Engineer: This site mixes exposed hydrocarbon and backbone hydrogen-bonding groups with charges of both signs. How does a minibinder cover it without stranding polar groups away from water?

The target is a bacterial DUF370 domain-containing protein: MNKQNRQNISYSMISVGFKNMVARNRIVAVISPHSRPVRILINEAKNGNKLVDATLGKKTKSVVVMDSDHVVLSSNTVDTITQRIQDSNFDDE

The starting binder is: SEEDSLDVNVYPPSNPKAVKKFVELARRLKKKFPGDPEEFKKVIKNALAKSKKTMSDELFDELKKELEKLL

Computed backbone of the complex, before any changes:
Amino acid sequence: MNKQNRQNISYSMISVGFKNMVARNRIVAVISPHSRPVRILINEAKNGNKLVDATLGKKTKSVVVMDSDHVVLSSNTVDTITQRIQDSNFDDE
Amino acid sequence: SEEDSLDVNVYPPSNPKAVKKFVELARRLKKKFPGDPEEFKKVIKNALAKSKKTMSDELFDELKKELEKLL
């Protein structure tokens, strides 16, 4: 049985929509999808077979870039994903 | 109201692989802002400010050196 301590745990999981989870320590950036440069980034990931669509057909509201070059589309806002990341890092007083 | 507003929340990379990937992301974004170097600099400044708080000095120095090459 793993005991949970106050030490930093770099493998916290962050929900990016419904059943889709990503490791906090592998997130590189969370980006708004509103701009043309980001739309181009998404298309490049799709062409490289590294696009993960976690929107379940809903409107994309945030784009999560992973250290594996995967790009994850989420129907959660950038602020929502950001808050989840900050909440998972509760070791910090 | 802005069509090309870049709203990036950057989370500090926790390891050397993530630093490299963030620099690659920044390089791609620079190509997508072909007439707006001030907005790109703003994004980089914000990323460095967040990274300084949470990265080791060694990783932060490497990140800063690599990002400054893009300016």

Analyst: All structures and binding effects here are computed, not measured.

Engineer: Binder Glu3 and Leu6 graze target Ser35, Asp7 pairs backbones with target Ser32, and Leu25 rests against target Leu41 and Val65. Does E3Q+L6A+D7F+L25Y weaken binding?

Analyst: Yes, it is predicted to. No reliable pose emerges. Tyrosine may crowd leucine's site, but any of the replacements could be responsible.

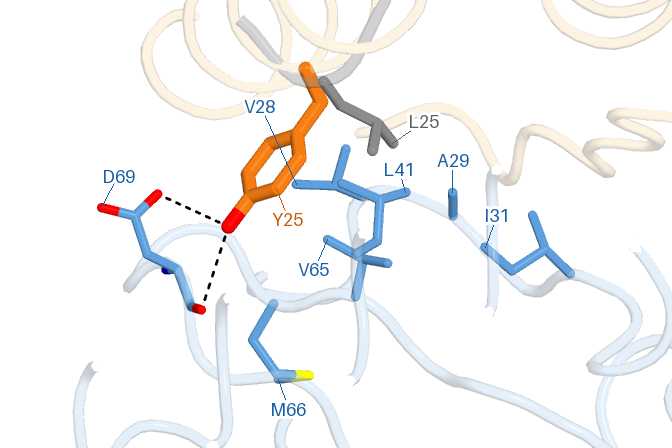
L25Y (old side chain gray, new orange) is shown with target Ile31, Leu41 and Val65 (blue). Dashes in these pictures mark polar contacts in a single prediction; the text counts only contacts that most of the models share.

Engineer: Binder Lys17 sits near like-charged target Arg26. Changing it alongside Leu6, Asp7 and Leu25, which way, if any, would L6M+D7P+K17Q+L25E move binding?

Analyst: Downward, in the prediction, with no dependable pose. Burying glutamate is probably costly, and proline may disrupt backbone pairing.

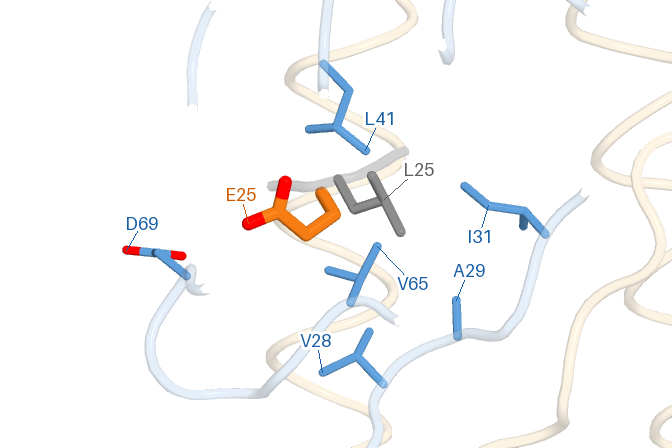
L25E is shown with target Ile31, Leu41 and Val65.

Engineer: Binder Tyr11 leans on target Ile85, while Asp4, Ser14 and Ala18 only skim the surface. Is D4E+Y11E+S14G+A18V likely to reinforce the interaction?

Analyst: No, it is likely left as is, so the starting design stays. Glu11 and Val18 brush target Val28, and Phe33 gains packing against target Arg36, perhaps offsetting lost contacts.

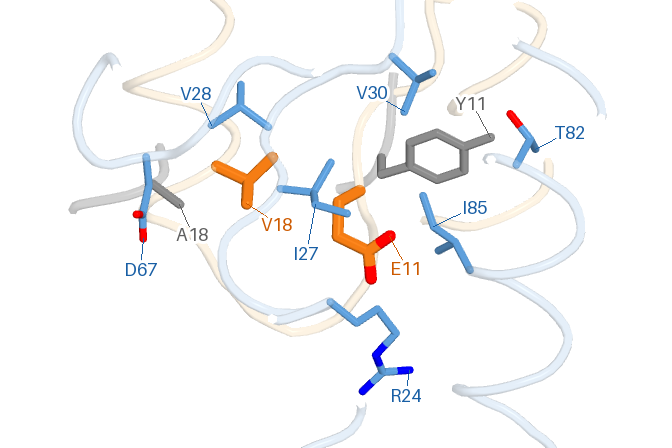
Y11E+A18V is shown with target Val28 and Ile85.

Engineer: Binder Asp36, in a loop, and Glu39, in the second helix, lack steady target contacts. Might D36Y+E39Q bind more poorly?

Analyst: No, it is expected to bind better and becomes the current lead. Tyr36 only grazes target Arg36 and Gln39 has no steady partner, so contacts hardly explain the gain.

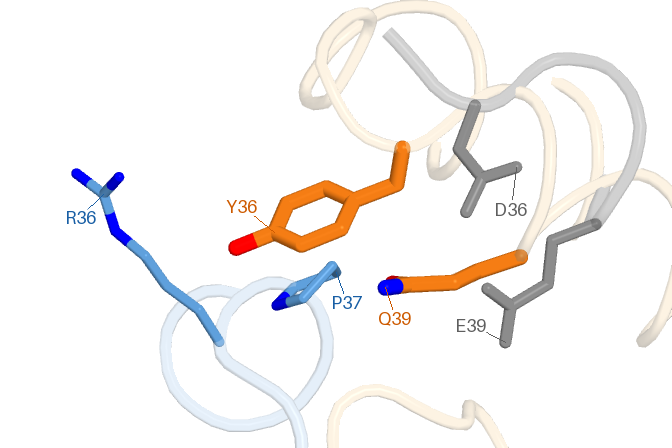
D36Y+E39Q is shown with target Arg36 and Pro37.

Engineer: Binder Val8 contacts target Ile31, and Lys32 forms a salt bridge with target Glu44. Does V8I+K32F weaken binding?

Analyst: No, predicted binding looks unaffected, and neither is kept. Ile8 retains the contact, while Phe32 covers target Pro37 and Ile40, perhaps repaying the lost bridge.

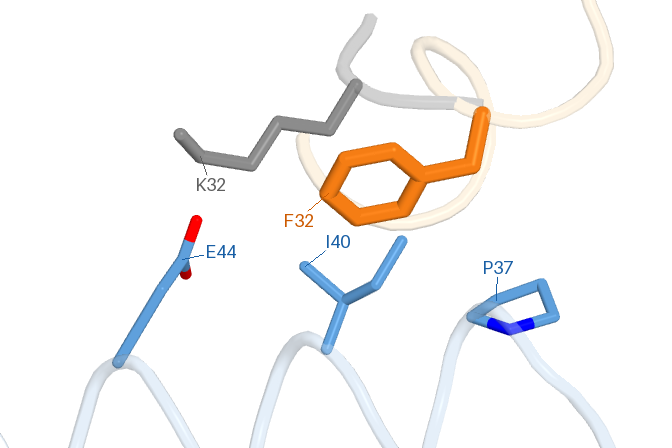
K32F is shown with target Pro37, Ile40 and Glu44.

Engineer: Binder Lys21 bridges to target Asp69, and Ala18 brushes target Val28. With Val8 and Tyr36 also changing, where would V8I+A18Q+K21E+Y36Q move binding?

Analyst: Downward, by prediction. Gln18 hydrogen-bonds to target Asn25's backbone, but Glu21 loses the bridge and faces target Asp67. Repulsion plausibly contributes, though this mutant cannot isolate it.

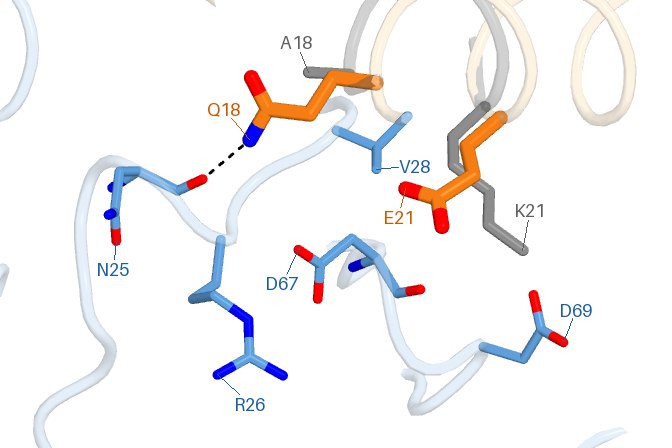
K21E+A18Q is shown with target Asn25, Asp67 and Asp69.

Engineer: In the binder's first helix, Lys17 lightly touches target Asp67, and Leu29 grazes target Pro37. Is K17A+L29Q likely to reinforce the interaction?

Analyst: No, it is predicted to be severely undermined, without a credible pose. Those light contacts explain little; Leu29 may support the binder's own fold.

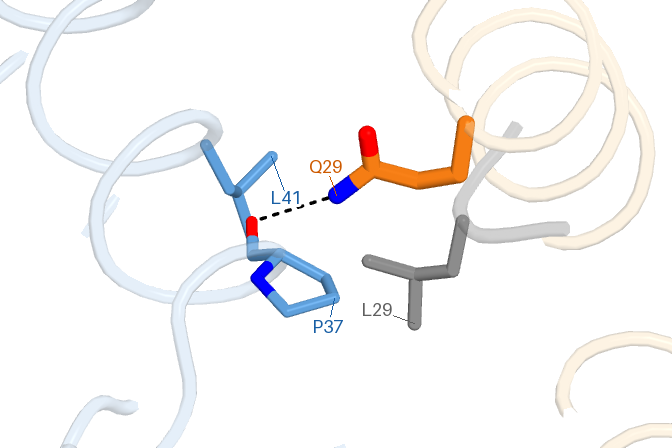
L29Q is shown with target Pro37 and Leu41.

Engineer: Binder Glu3 skims target His34 and Ser35, Asp4 has no steady partner, and Val8 and Lys32 still meet target Ile31 and Glu44. Might E3D+D4L+V8I+K32F bind more poorly?

Analyst: No, better binding is expected, and all four carry forward. Asp3 pairs backbones with target Arg36 and forms salt bridges with target Arg36 and Arg39; Leu4 brushes target Ser35. Ile8 and Phe32 pack as in the neutral V8I+K32F mutant, suggesting the gain needs E3D, D4L or both.

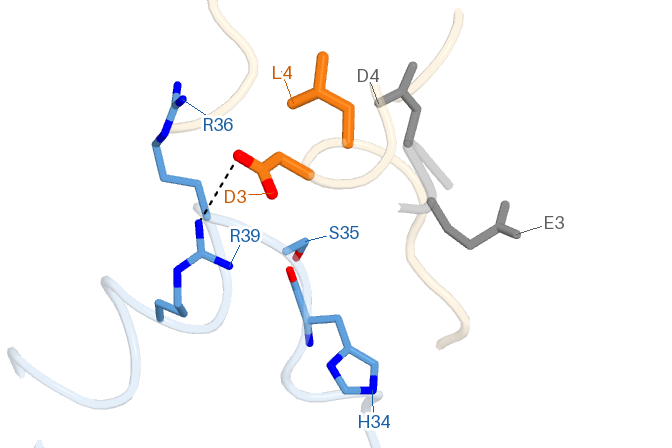
E3D+D4L is shown with target Ser35, Arg36 and Arg39, the old binder overlaid on the new pose.

Engineer: Binder Asp7 and Ala18 now make only glancing contacts, Glu24 lies near like-charged target Asp69, and Leu25 meets target Leu41 and Val65. Does D7S+A18T+E24D+L25I weaken binding?

Analyst: Yes, sharply, in the prediction. Ser7 pairs with target Ser32, Thr18 meets target Val28 and Asp24 has no steady partner. The pose shifts, and Ile25 trades target Leu41 for Val28. Isoleucine and threonine branch near the backbone, which may suit this helix poorly.

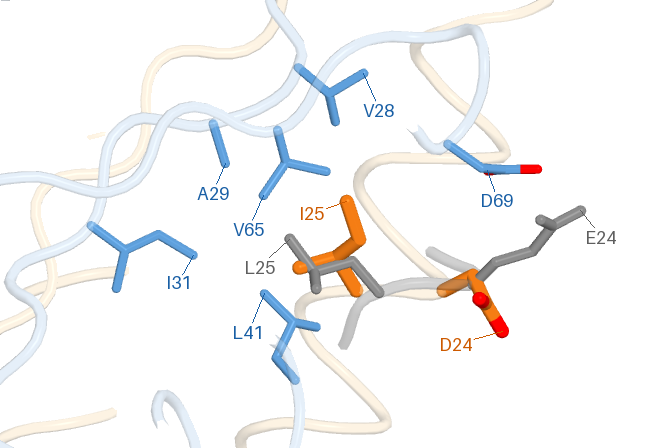
L25I+E24D is shown with target Val28, Leu41, Val65 and Asp69.

Engineer: Binder Pro13 has no steady partner, Asp7 skims target Ser32, and Lys21 and Leu25 hold their bridge and packing. Which way would D7I+P13V+K21S+L25K move binding?

Analyst: Steeply downward, as modelled, with no trustworthy pose. Removing the bridge and putting charge against hydrocarbon are both plausible causes.

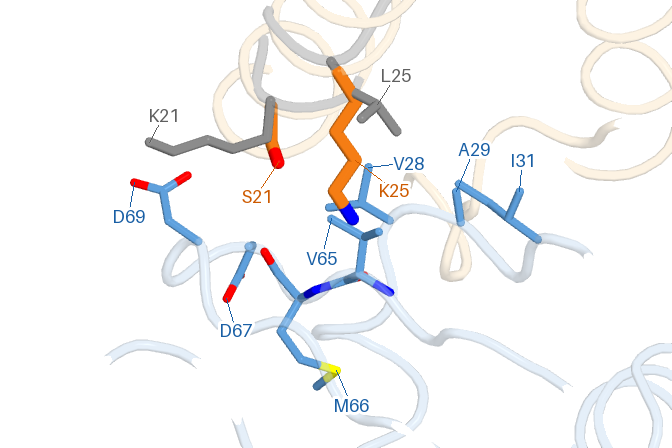
L25K+K21S is overlaid on the earlier pose, with target Val65, Asp67 and Asp69.

Engineer: In the binder's loops, Leu6 grazes target Ile31, Ser35 and Val38, and Phe33 rests on target Pro37. Is L6I+F33M likely to reinforce the interaction?

Analyst: Yes, reinforcement is predicted, making this the current lead. Ile6 settles against target Pro37 and Val38, while Met33 and Leu4 also contact that proline. Closer nonpolar fit may explain the joint gain.

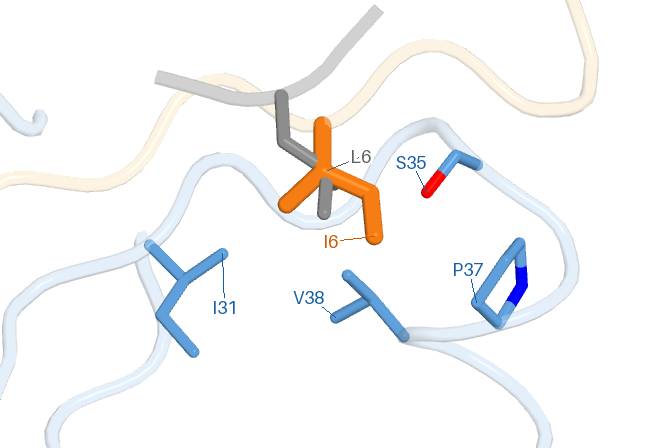
L6I is shown with target Pro37 and Val38.

Engineer: Binder Lys21 still bridges to target Asp69, and Leu29 now presses on target Pro37. Might K21Y+L29R bind more poorly?

Analyst: Yes, much poorer binding is expected. Tyr21 hydrogen-bonds to target Asp69 and reaches target Leu41 and Val65; Arg29 keeps the proline contact. But the pose shifts and binder Asp3, Leu4 and Ile6 lose contacts, probably outweighing those gained.

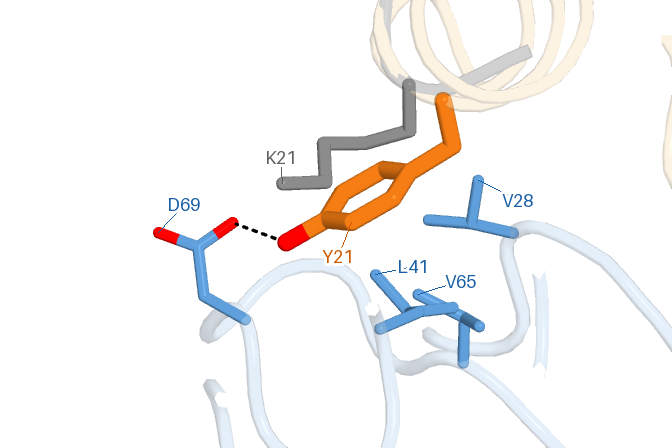
K21Y is shown with target Leu41, Val65 and Asp69, the old binder overlaid on the new pose.

Engineer: Binder Ala18 just reaches target Val28, and Leu29 lies against target Pro37. Does A18M+L29M weaken binding?

Analyst: No, computed binding looks unaffected, so the current lead stands. Met18 meets target Arg26 and Asp67, and Met29 meets target Pro37 and Val38. Losses elsewhere, including Tyr11's hydrogen bond to target Thr82, may cancel the added packing.

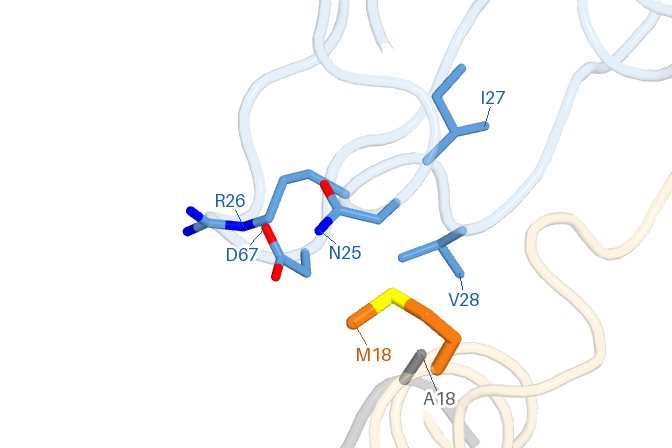
A18M is shown with target Arg26, Val28 and Asp67.

Engineer: Besides that bond, binder Tyr11 pairs backbones with target Val28 and touches target Val30 and Ile85. With Ala18 changing too, where would Y11F+A18L move binding?

Analyst: Upward, by prediction, and both are kept. Phe11 retains target Ile85, and Leu18 lies against target Asp67. The hydroxyl seems dispensable, but the contacts do not clearly explain the gain.

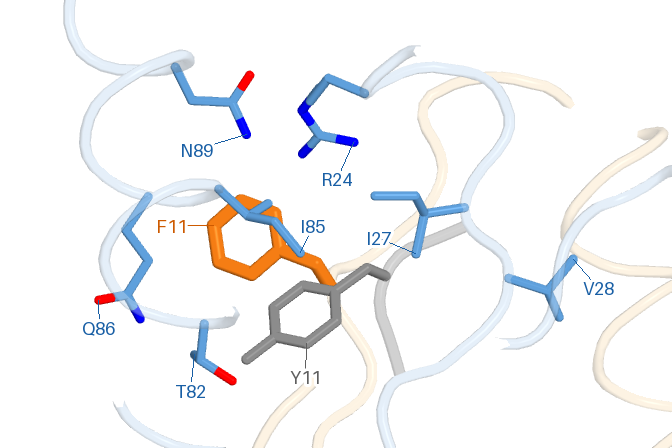
Y11F is shown with target Val28, Thr82 and Ile85.

Engineer: Binder Asn9 pairs backbones with target Val30 and hydrogen-bonds to target Thr82; Leu29 still touches target Pro37. Is N9L+L29R likely to reinforce the interaction?

Analyst: No, it is predicted to be badly undermined, with no convincing pose. Leucine's side chain cannot hydrogen-bond, but L29R also appears in an earlier steep loss, so either could be responsible.

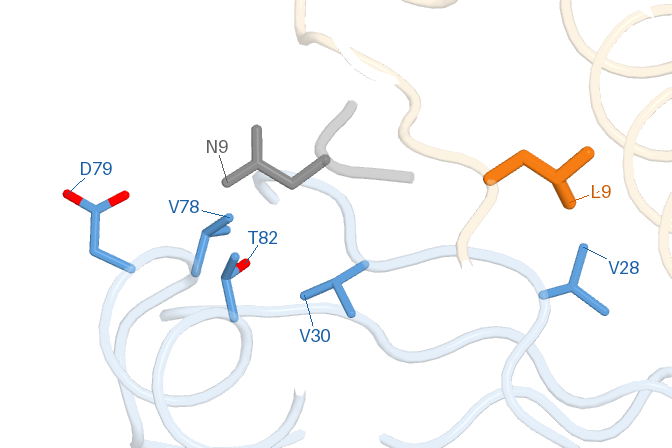
N9L is overlaid on the earlier pose, with target Val30 and Thr82.

Engineer: Binder Ser14 lacks a steady partner, and Arg28 bridges to target Glu44. Might S14N+R28K bind more poorly?

Analyst: No, similar binding is expected, and neither is kept. Asn14 stays unengaged and Lys28 preserves the bridge, suggesting either positive side chain serves.

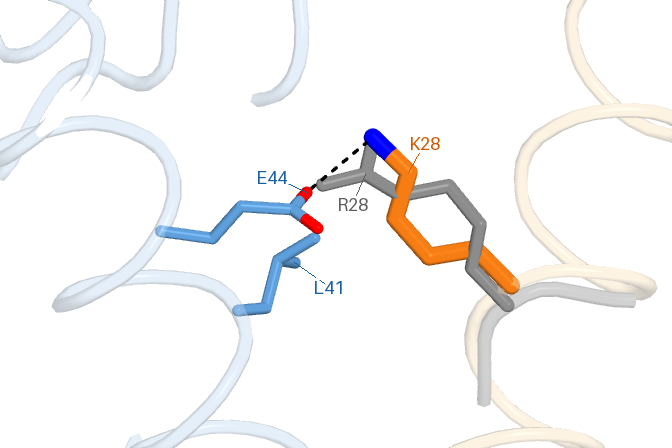
R28K is shown with target Leu41 and Glu44.

Engineer: Which design is best overall?

Analyst: The one carrying E3D+D4L+L6I+V8I+Y11F+A18L+K32F+F33M+D36Y+E39Q, predicted to bind far better than the start: SEDLSIDINVFPPSNPKLVKKFVELARRLKKFMPGYPEQFKKVIKNALAKSKKTMSDELFDELKKELEKLL

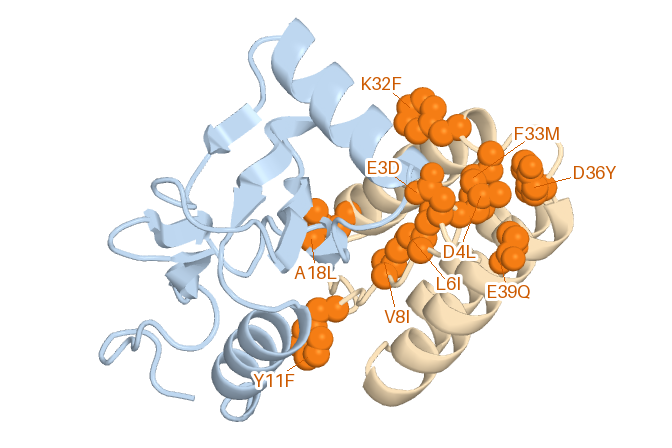
The final complex shows the target in pale blue, the binder in pale orange and changed side chains as orange spheres.

Engineer: What does this target want from a binder?

Analyst: The predictions favor an extended loop whose Asp3, Asp7 and Asn9 pair backbones with target Arg36, Ser32 and Val30. They favor nonpolar side chains at binder positions 4, 6, 29, 32 and 33 around target Pro37, with Ile8 on target Ile31 and Phe11 on target Ile85. From the first helix, Phe22 covers target Val28, Leu25 fits target Leu41 and Val65, and positive residues at 21 and 28 meet target Asp69 and Glu44.

Because replacements come in groups, individual blame is uncertain. Still, the predictions argue against replacing binder Leu25, Lys21 or Asn9, and against polar or charged side chains at position 29.